Substitutions in a minibinder against a Bifidobacterium tail fiber protein

The target was the tail fiber protein of Bifidobacterium imperatoris, or possibly one domain of it.

Target sequence: MGARPHTLRDSLTQSSVSFTGPYAMNVRLMRIGRIVIAVGQPSPSSSYVTGELKATEKIPEGYRPAINGAILFVSNNGGAVGSWYIDSDGSITIRGKADKGYFQTCTGSWLTA

Starting binder: SLEELAEELVIALIIAMELLLEQFEETGSISTFNAILKSAKQFRKYEKYSDEEEAKEYEEIMSKAFKHYEKLKNQ

In silico complex, binder last:
Amino acid sequence: MGARPHTLRDSLTQSSVSFTGPYAMNVRLMRIGRIVIAVGQPSPSSSYVTGELKATEKIPEGYRPAINGAILFVSNNGGAVGSWYIDSDGSITIRGKADKGYFQTCTGSWLTA
Amino acid sequence: SLEELAEELVIALIIAMELLLEQFEETGSISTFNAILKSAKQFRKYEKYSDEEEAKEYEEIMSKAFKHYEKLKNQ
Repeated sequence: MGARPHTLRDSLTQSSVSFTGPYAMNVRLMRIGRIVIAVGQPSPSSSYVTGELKATEKIPEGYRPAINGAILFVSNNGGAVGSWYIDSDGSITIRGKADKGYFQTCTGSWLTA
Repeated sequence: SLEELAEELVIALIIAMELLLEQFEETGSISTFNAILKSAKQFRKYEKYSDEEEAKEYEEIMSKAFKHYEKLKNQ
């Protein structure tokens, strides 16, 4: 049975918060039922970064993943792709590459506690 | 159930894509267009859990995103 009621979206609880993430990116988090989505505003990288870096920013309480290792994809206007790894305590690990002057944004989702 | 979570995920992905499309149409940022493409890839992985309205919304979002991209490319 693949059909379901059209009203599922309307029945799901929704909440949102914004925070300033890595790269000074304004990130909107939305909780839809048990799923959190993240959508970042494009933000320029002010530095050249490669490899792995623990961010000082954390995902706000109430929006954190249930288990370690949630992934946000980070796209830029030059076509490069990186990731932010999100742990259940809200910590963010930046993996990949950011080139100075390129605009970055993020998108992704995870199951919340 | 995993099916119920997948249904919620598909809804959440449509909402994310709606927000990204609005942002792309307002700012023209190619990074946002690339983020739409990433979200679309995730939606397609789970599209069997979508309903007909969500599938229609997905197609409409993608059509608008590519139309706007082509507009920018031809400037």

All structures and binding outcomes here were predicted by computer, and none came from an assay.

Variant 1. Given E8R+A12R+E54K, the binder was predicted to bind far worse. Its E8 and E54 had formed salt bridges with target R34 and R4, while A12 nestled against target I32 and I35. No reliable pose emerged, perhaps because like charges now faced each other and a bulky arginine crowded a hydrophobic spot.

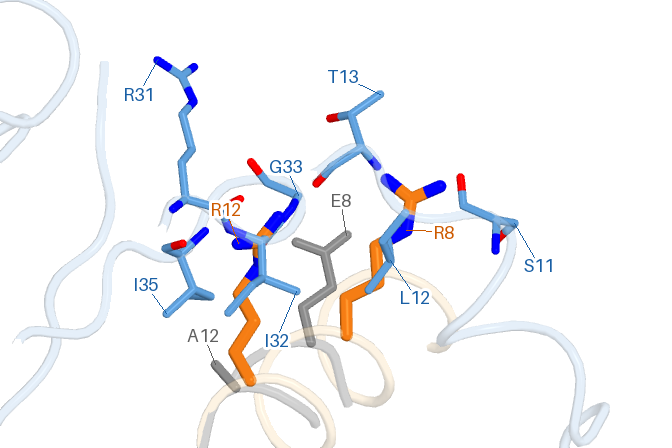
A12R and E8R near target L12, I32 and I35, overlaid on the earlier pose, with old side chains gray, new ones orange and target residues blue. Dashes in these pictures mark polar contacts in a single prediction; the discussion ignores those that don't recur across predictions.

Variant 2. Basically, E8D+A16E+S29M pushed predicted binding steeply downward. The original residues had touched target R34, I37 and P42, respectively, but this variant could not be placed with confidence. A shortened acid or a charge beside I37 might have been responsible.

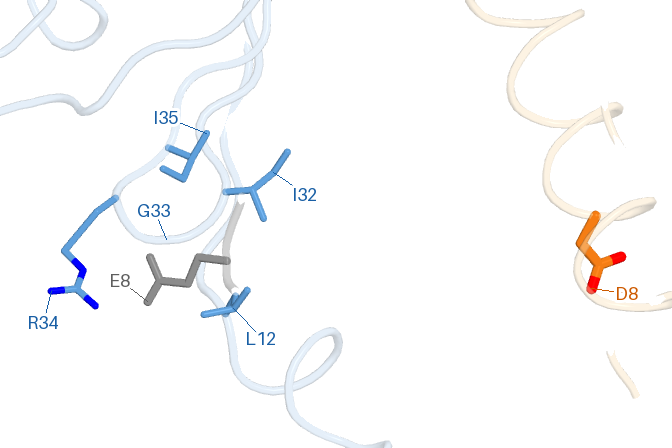
E8D near target L12, R34 and I35, overlaid on the earlier pose.

Variant 3. When it came to S29N, modelled binding got worse. Serine in the binder's loop had rested against target P42, whereas asparagine only grazed it, suggesting that the smaller residue fitted this turn better.

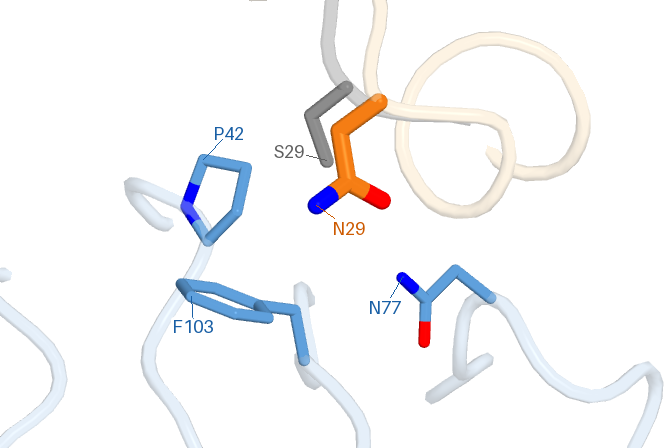
S29N with target P42, N77 and F103.

Variant 4. With S31P, the binder was expected to bind less well. This position in its second helix traded target N76 and N77 for T105. The pose shifted, and binder I15 lost target M30 and I37. Proline's rigid ring may have disturbed how the helix sat.

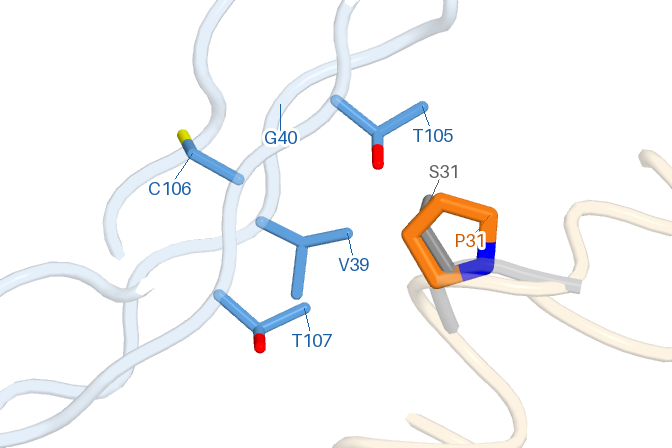
S31P near target V39, T105 and T107, with the old binder overlaid on the new pose.

Variant 5. L9Q+I15L+N34Q moved computed binding downward. Binder Q9 swapped packing on target I35 for a hydrogen bond to S109. Binder L15 kept target R9 and I32 but lost M30 and I37, and Q34 lost the hydrogen bond to the backbone of target N76. The new polar contact apparently could not offset these losses.

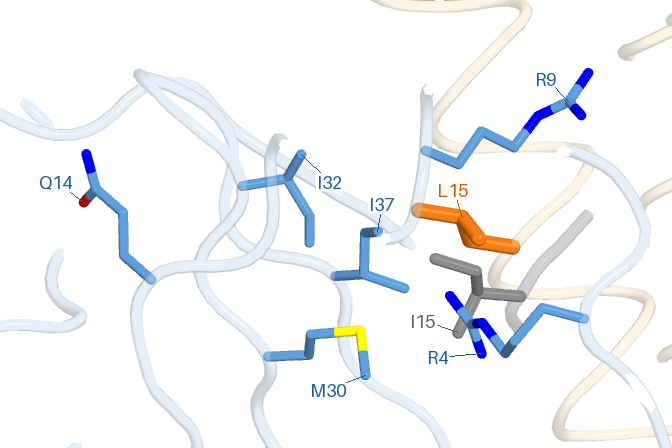
I15L among target R9, M30, I32 and I37.

Variant 6. As for Q23Y, predicted binding got much worse. Glutamine, in the binder's first helix, had hydrogen-bonded to the backbone of target G40 and touched Q41 and P42. Tyrosine instead bonded to target N26 and lay against R28, M30 and V39. Accommodating the ring seemed to displace the binder, whose E8 lost its salt bridge to target R34.

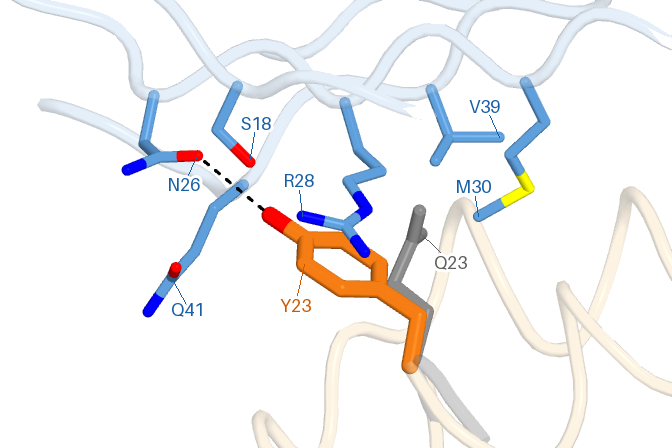
Q23Y near target N26, R28, M30 and V39, with the old binder overlaid on the new pose.

Variant 7. Given S29P, the binder was predicted to bind far more weakly. Proline still touched target P42, but binder L5 and E8 lost contacts with target R34, and I15 lost target M30. A stiffer loop may have transmitted strain along the first helix.

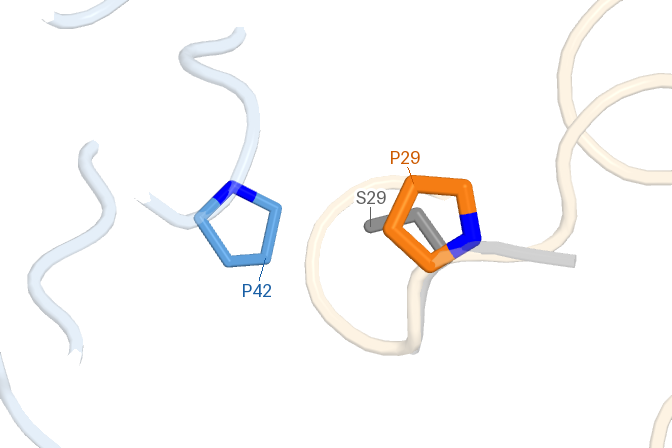
S29P beside target P42, with the old binder overlaid on the new pose.

Variant 8. I15M sent modelled binding sharply downward. Methionine, midway along the first helix, kept target R9 and I32 but exchanged M30 and I37 for Q14. The pose moved, and binder L20 left target V39. A long, flexible chain evidently made a poor replacement for compact isoleucine.

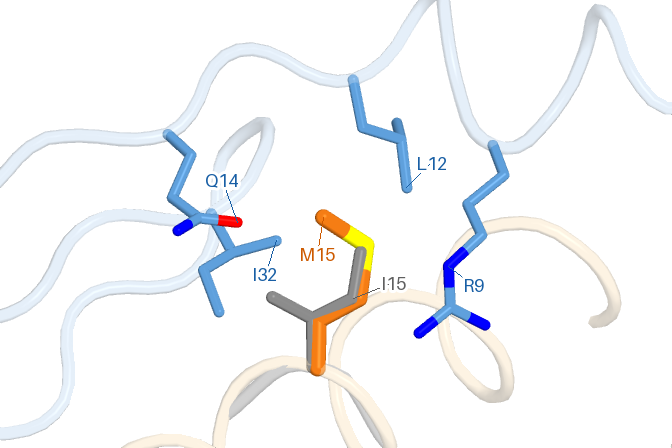
I15M near target R9, Q14 and I32, with the old binder overlaid on the new pose.

Variant 9. When it came to E7K+L9I+S39Y, predicted binding got better, and this became the current lead. In the second helix, S39 had offered a hydrogen bond to target T107. Tyrosine packed against target I37 and T107 and hydrogen-bonded to the backbones of A38 and G108. Binder I9 kept target I35, while K7 gave up target R4. The pose shifted, bringing binder L19 onto target M30 and taking I15 off target I37. Tyrosine's combination of ring and hydroxyl was a plausible source of the gain, but no substitution was tested alone.

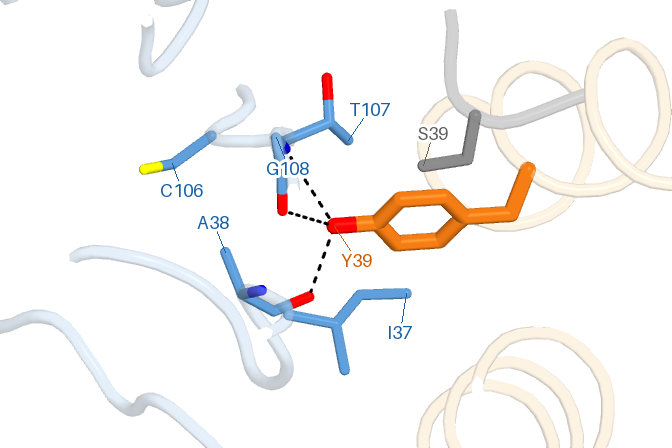
S39Y with target I37, A38, T107 and G108.

Variant 10. With S31A+Y39H+E52F, the binder was expected to bind far worse than the current lead. Its H39 retained target T107 but lost I37 and both backbone hydrogen bonds. Binder A31 moved from target Q104 to N76 and N77, and position 52 had no lasting contact before or after. Losing tyrosine's reach may have mattered, though the whole pose also changed.

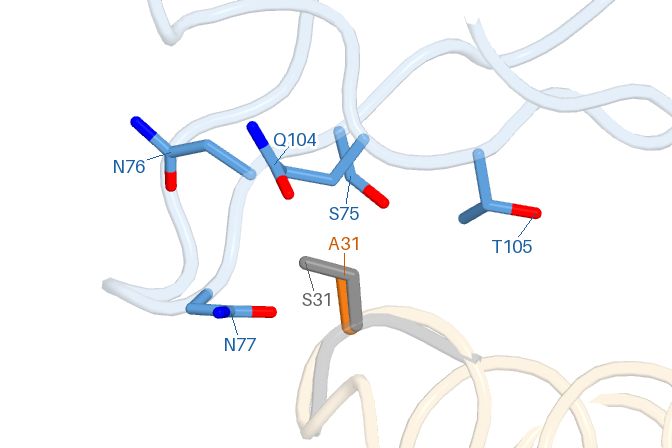
S31A near target N76, N77 and Q104, with the old binder overlaid on the new pose.

Variant 11. Basically, A16S+E18Q+E53D drove computed binding far downward. Binder S16 hardly reached target I37, where alanine had packed, and neutral Q18 lost the salt bridge to target R9. Position 53 lost only a faint touch on target H6. Giving up both a hydrophobic contact and a charge pair probably contributed.

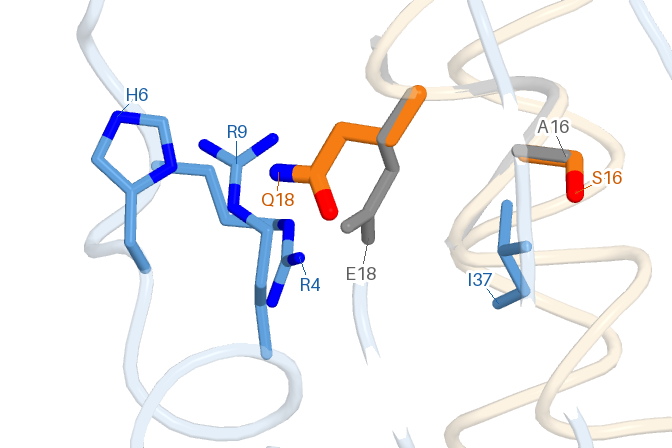
E18Q and A16S with target R9 and I37, the old binder overlaid on the new pose.

Variant 12. As for E57D, predicted binding got much worse. Glutamate in the binder's third helix had formed a salt bridge with target R9, which aspartate scarcely reached. The charge was unchanged, so the missing methylene seemed to be what counted.

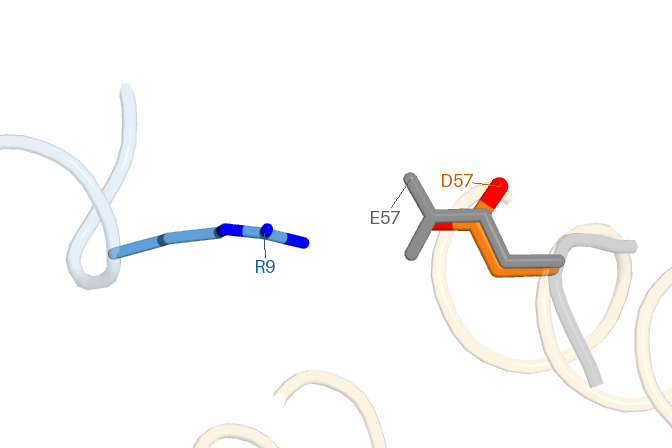
E57D beside target R9.

Variant 13. Given I15T, the binder was predicted to bind far less well. Threonine touched target M30 but lost R9 and I32. It shares isoleucine's branching, so the result suggested that this position also needed hydrophobic bulk.

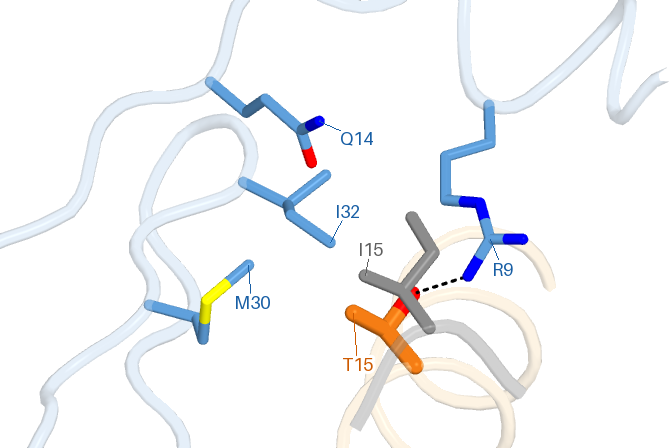
I15T among target R9, M30 and I32.

Variant 14. L5F+E18N+Q23L pushed modelled binding a long way down. Binder F5 added target I35 to its contact with L111, and L23 settled against target Q41. However, N18 lost the salt bridge to target R9, and in the shifted pose binder I9, A12 and I15 each lost a packing partner. The added hydrophobic contacts apparently did not compensate.

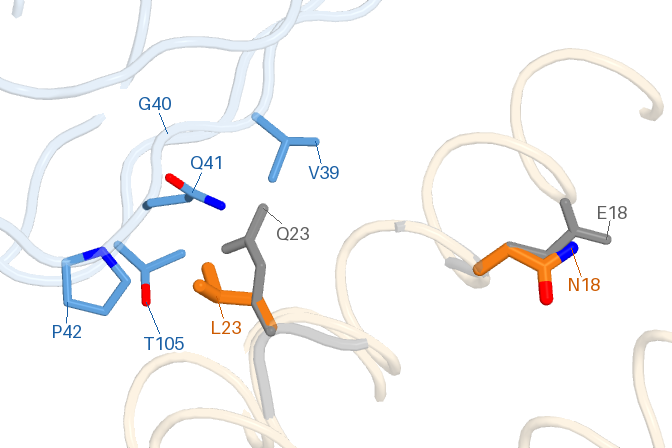
Q23L and E18N, with target G40, Q41 and P42 drawn and the old binder overlaid on the new pose.

Variant 15. When it came to E53D alone, expected binding got worse. This third-helix position went from brushing target H6 to brushing R4, and such marginal contacts did not explain the decline.

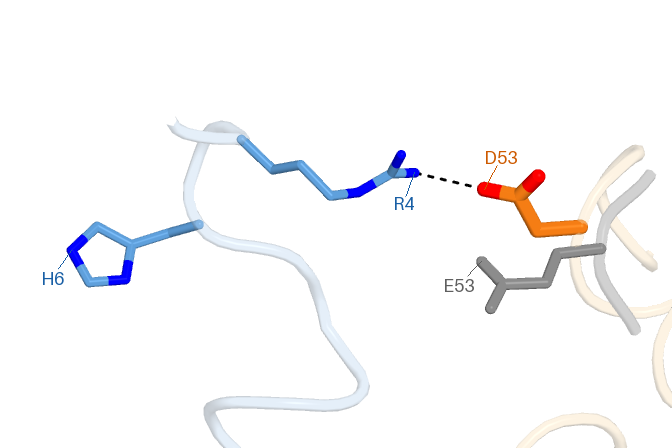
E53D near target R4 and H6.

Variant 16. With L5I+E8S+A16I, the binder was predicted to bind much worse. Its I5 lost target L111, and S8 touched target I35 in place of L12 and the R34 salt bridge. The larger I16 kept target I37 and added T107, but the pose moved and binder I11 left target L8 and R9. The start of the first helix seemed to have lost its anchoring.

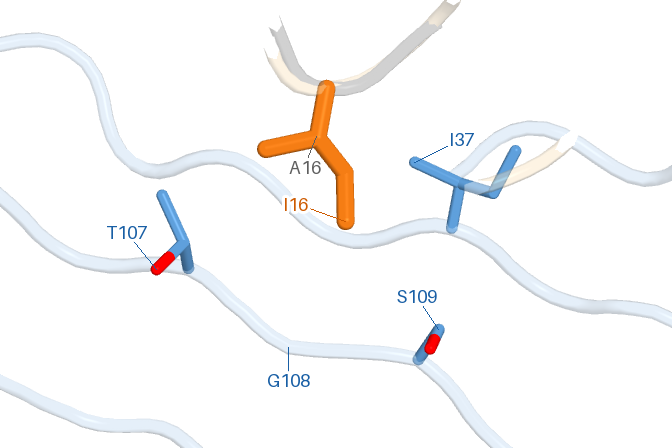
A16I near target I37 and T107, with the old binder overlaid on the new pose.

Variant 17. T32A sent computed binding steeply downward. Threonine, in the second helix, had only skimmed target Q41, and alanine only skimmed T105. The contacts offered no explanation for so large a drop.

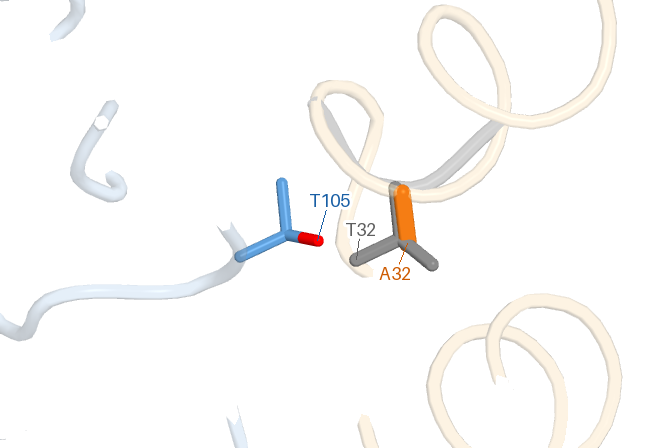
T32A beside target T105, with the old binder overlaid on the new pose.

Variant 18. Finally, when it came to Q23E, predicted binding got better, and the substitution was kept. In the current lead, glutamine had made only glancing contact with target R28, G40 and Q41. Glutamate formed a salt bridge with R28 and a hydrogen bond to Q41. It likely suited the site by supplying a complementary charge without the bulk of tyrosine.

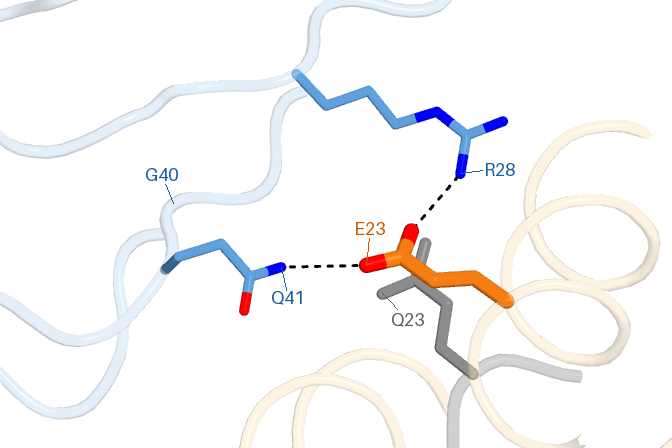
Q23E with target R28, G40 and Q41.

The best design was therefore variant 18, carrying E7K+L9I+Q23E+S39Y. It was predicted to bind far better than the starting binder, and its interface was modelled with confidence.

Final binder: SLEELAKEIVIALIIAMELLLEEFEETGSISTFNAILKYAKQFRKYEKYSDEEEAKEYEEIMSKAFKHYEKLKNQ

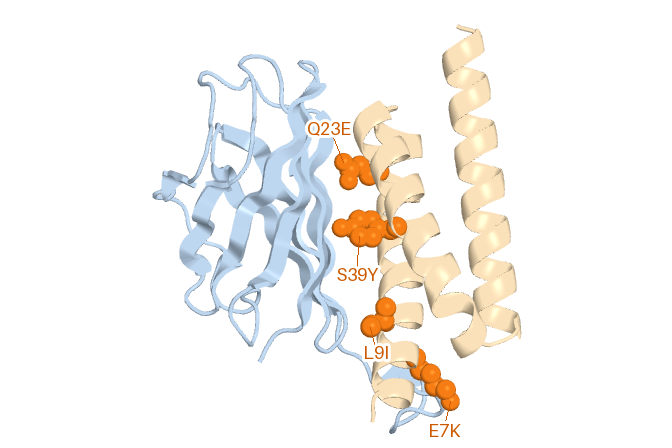
The final complex, with the target pale blue, the binder pale orange and the side chains that differ from the start as orange spheres.

So what did this target want? The predictions favored a hydrophobic face on the binder's first helix, formed by L5, I9, I11, A12, I15, A16, L19 and L20. It covered target L8 and L12 and the strand residues M30, I32, I35, I37, V39 and L111. Isoleucine at binder position 15 outperformed both methionine and threonine. Small alanines at 12 and 16 also seemed suitable, although their replacements were only tried in combinations.

Around that face, the predictions favored glutamates reaching the target's arginines: binder E8 to R34, E18 and E57 to R9, and E23 to R28. The evidence was cleanest at 23, where charge helped, and at 57, where length mattered. On the second helix, the favored design laid Y39 against target I37 and T107, with hydrogen bonds to the neighboring backbone.

The predictions argued against shortening or removing those acids, putting charge into the hydrophobic face, and placing tyrosine at binder position 23, asparagine at 29, or proline at 29 or 31. They also favored keeping binder T32 and E53, even though neither made much contact with the target.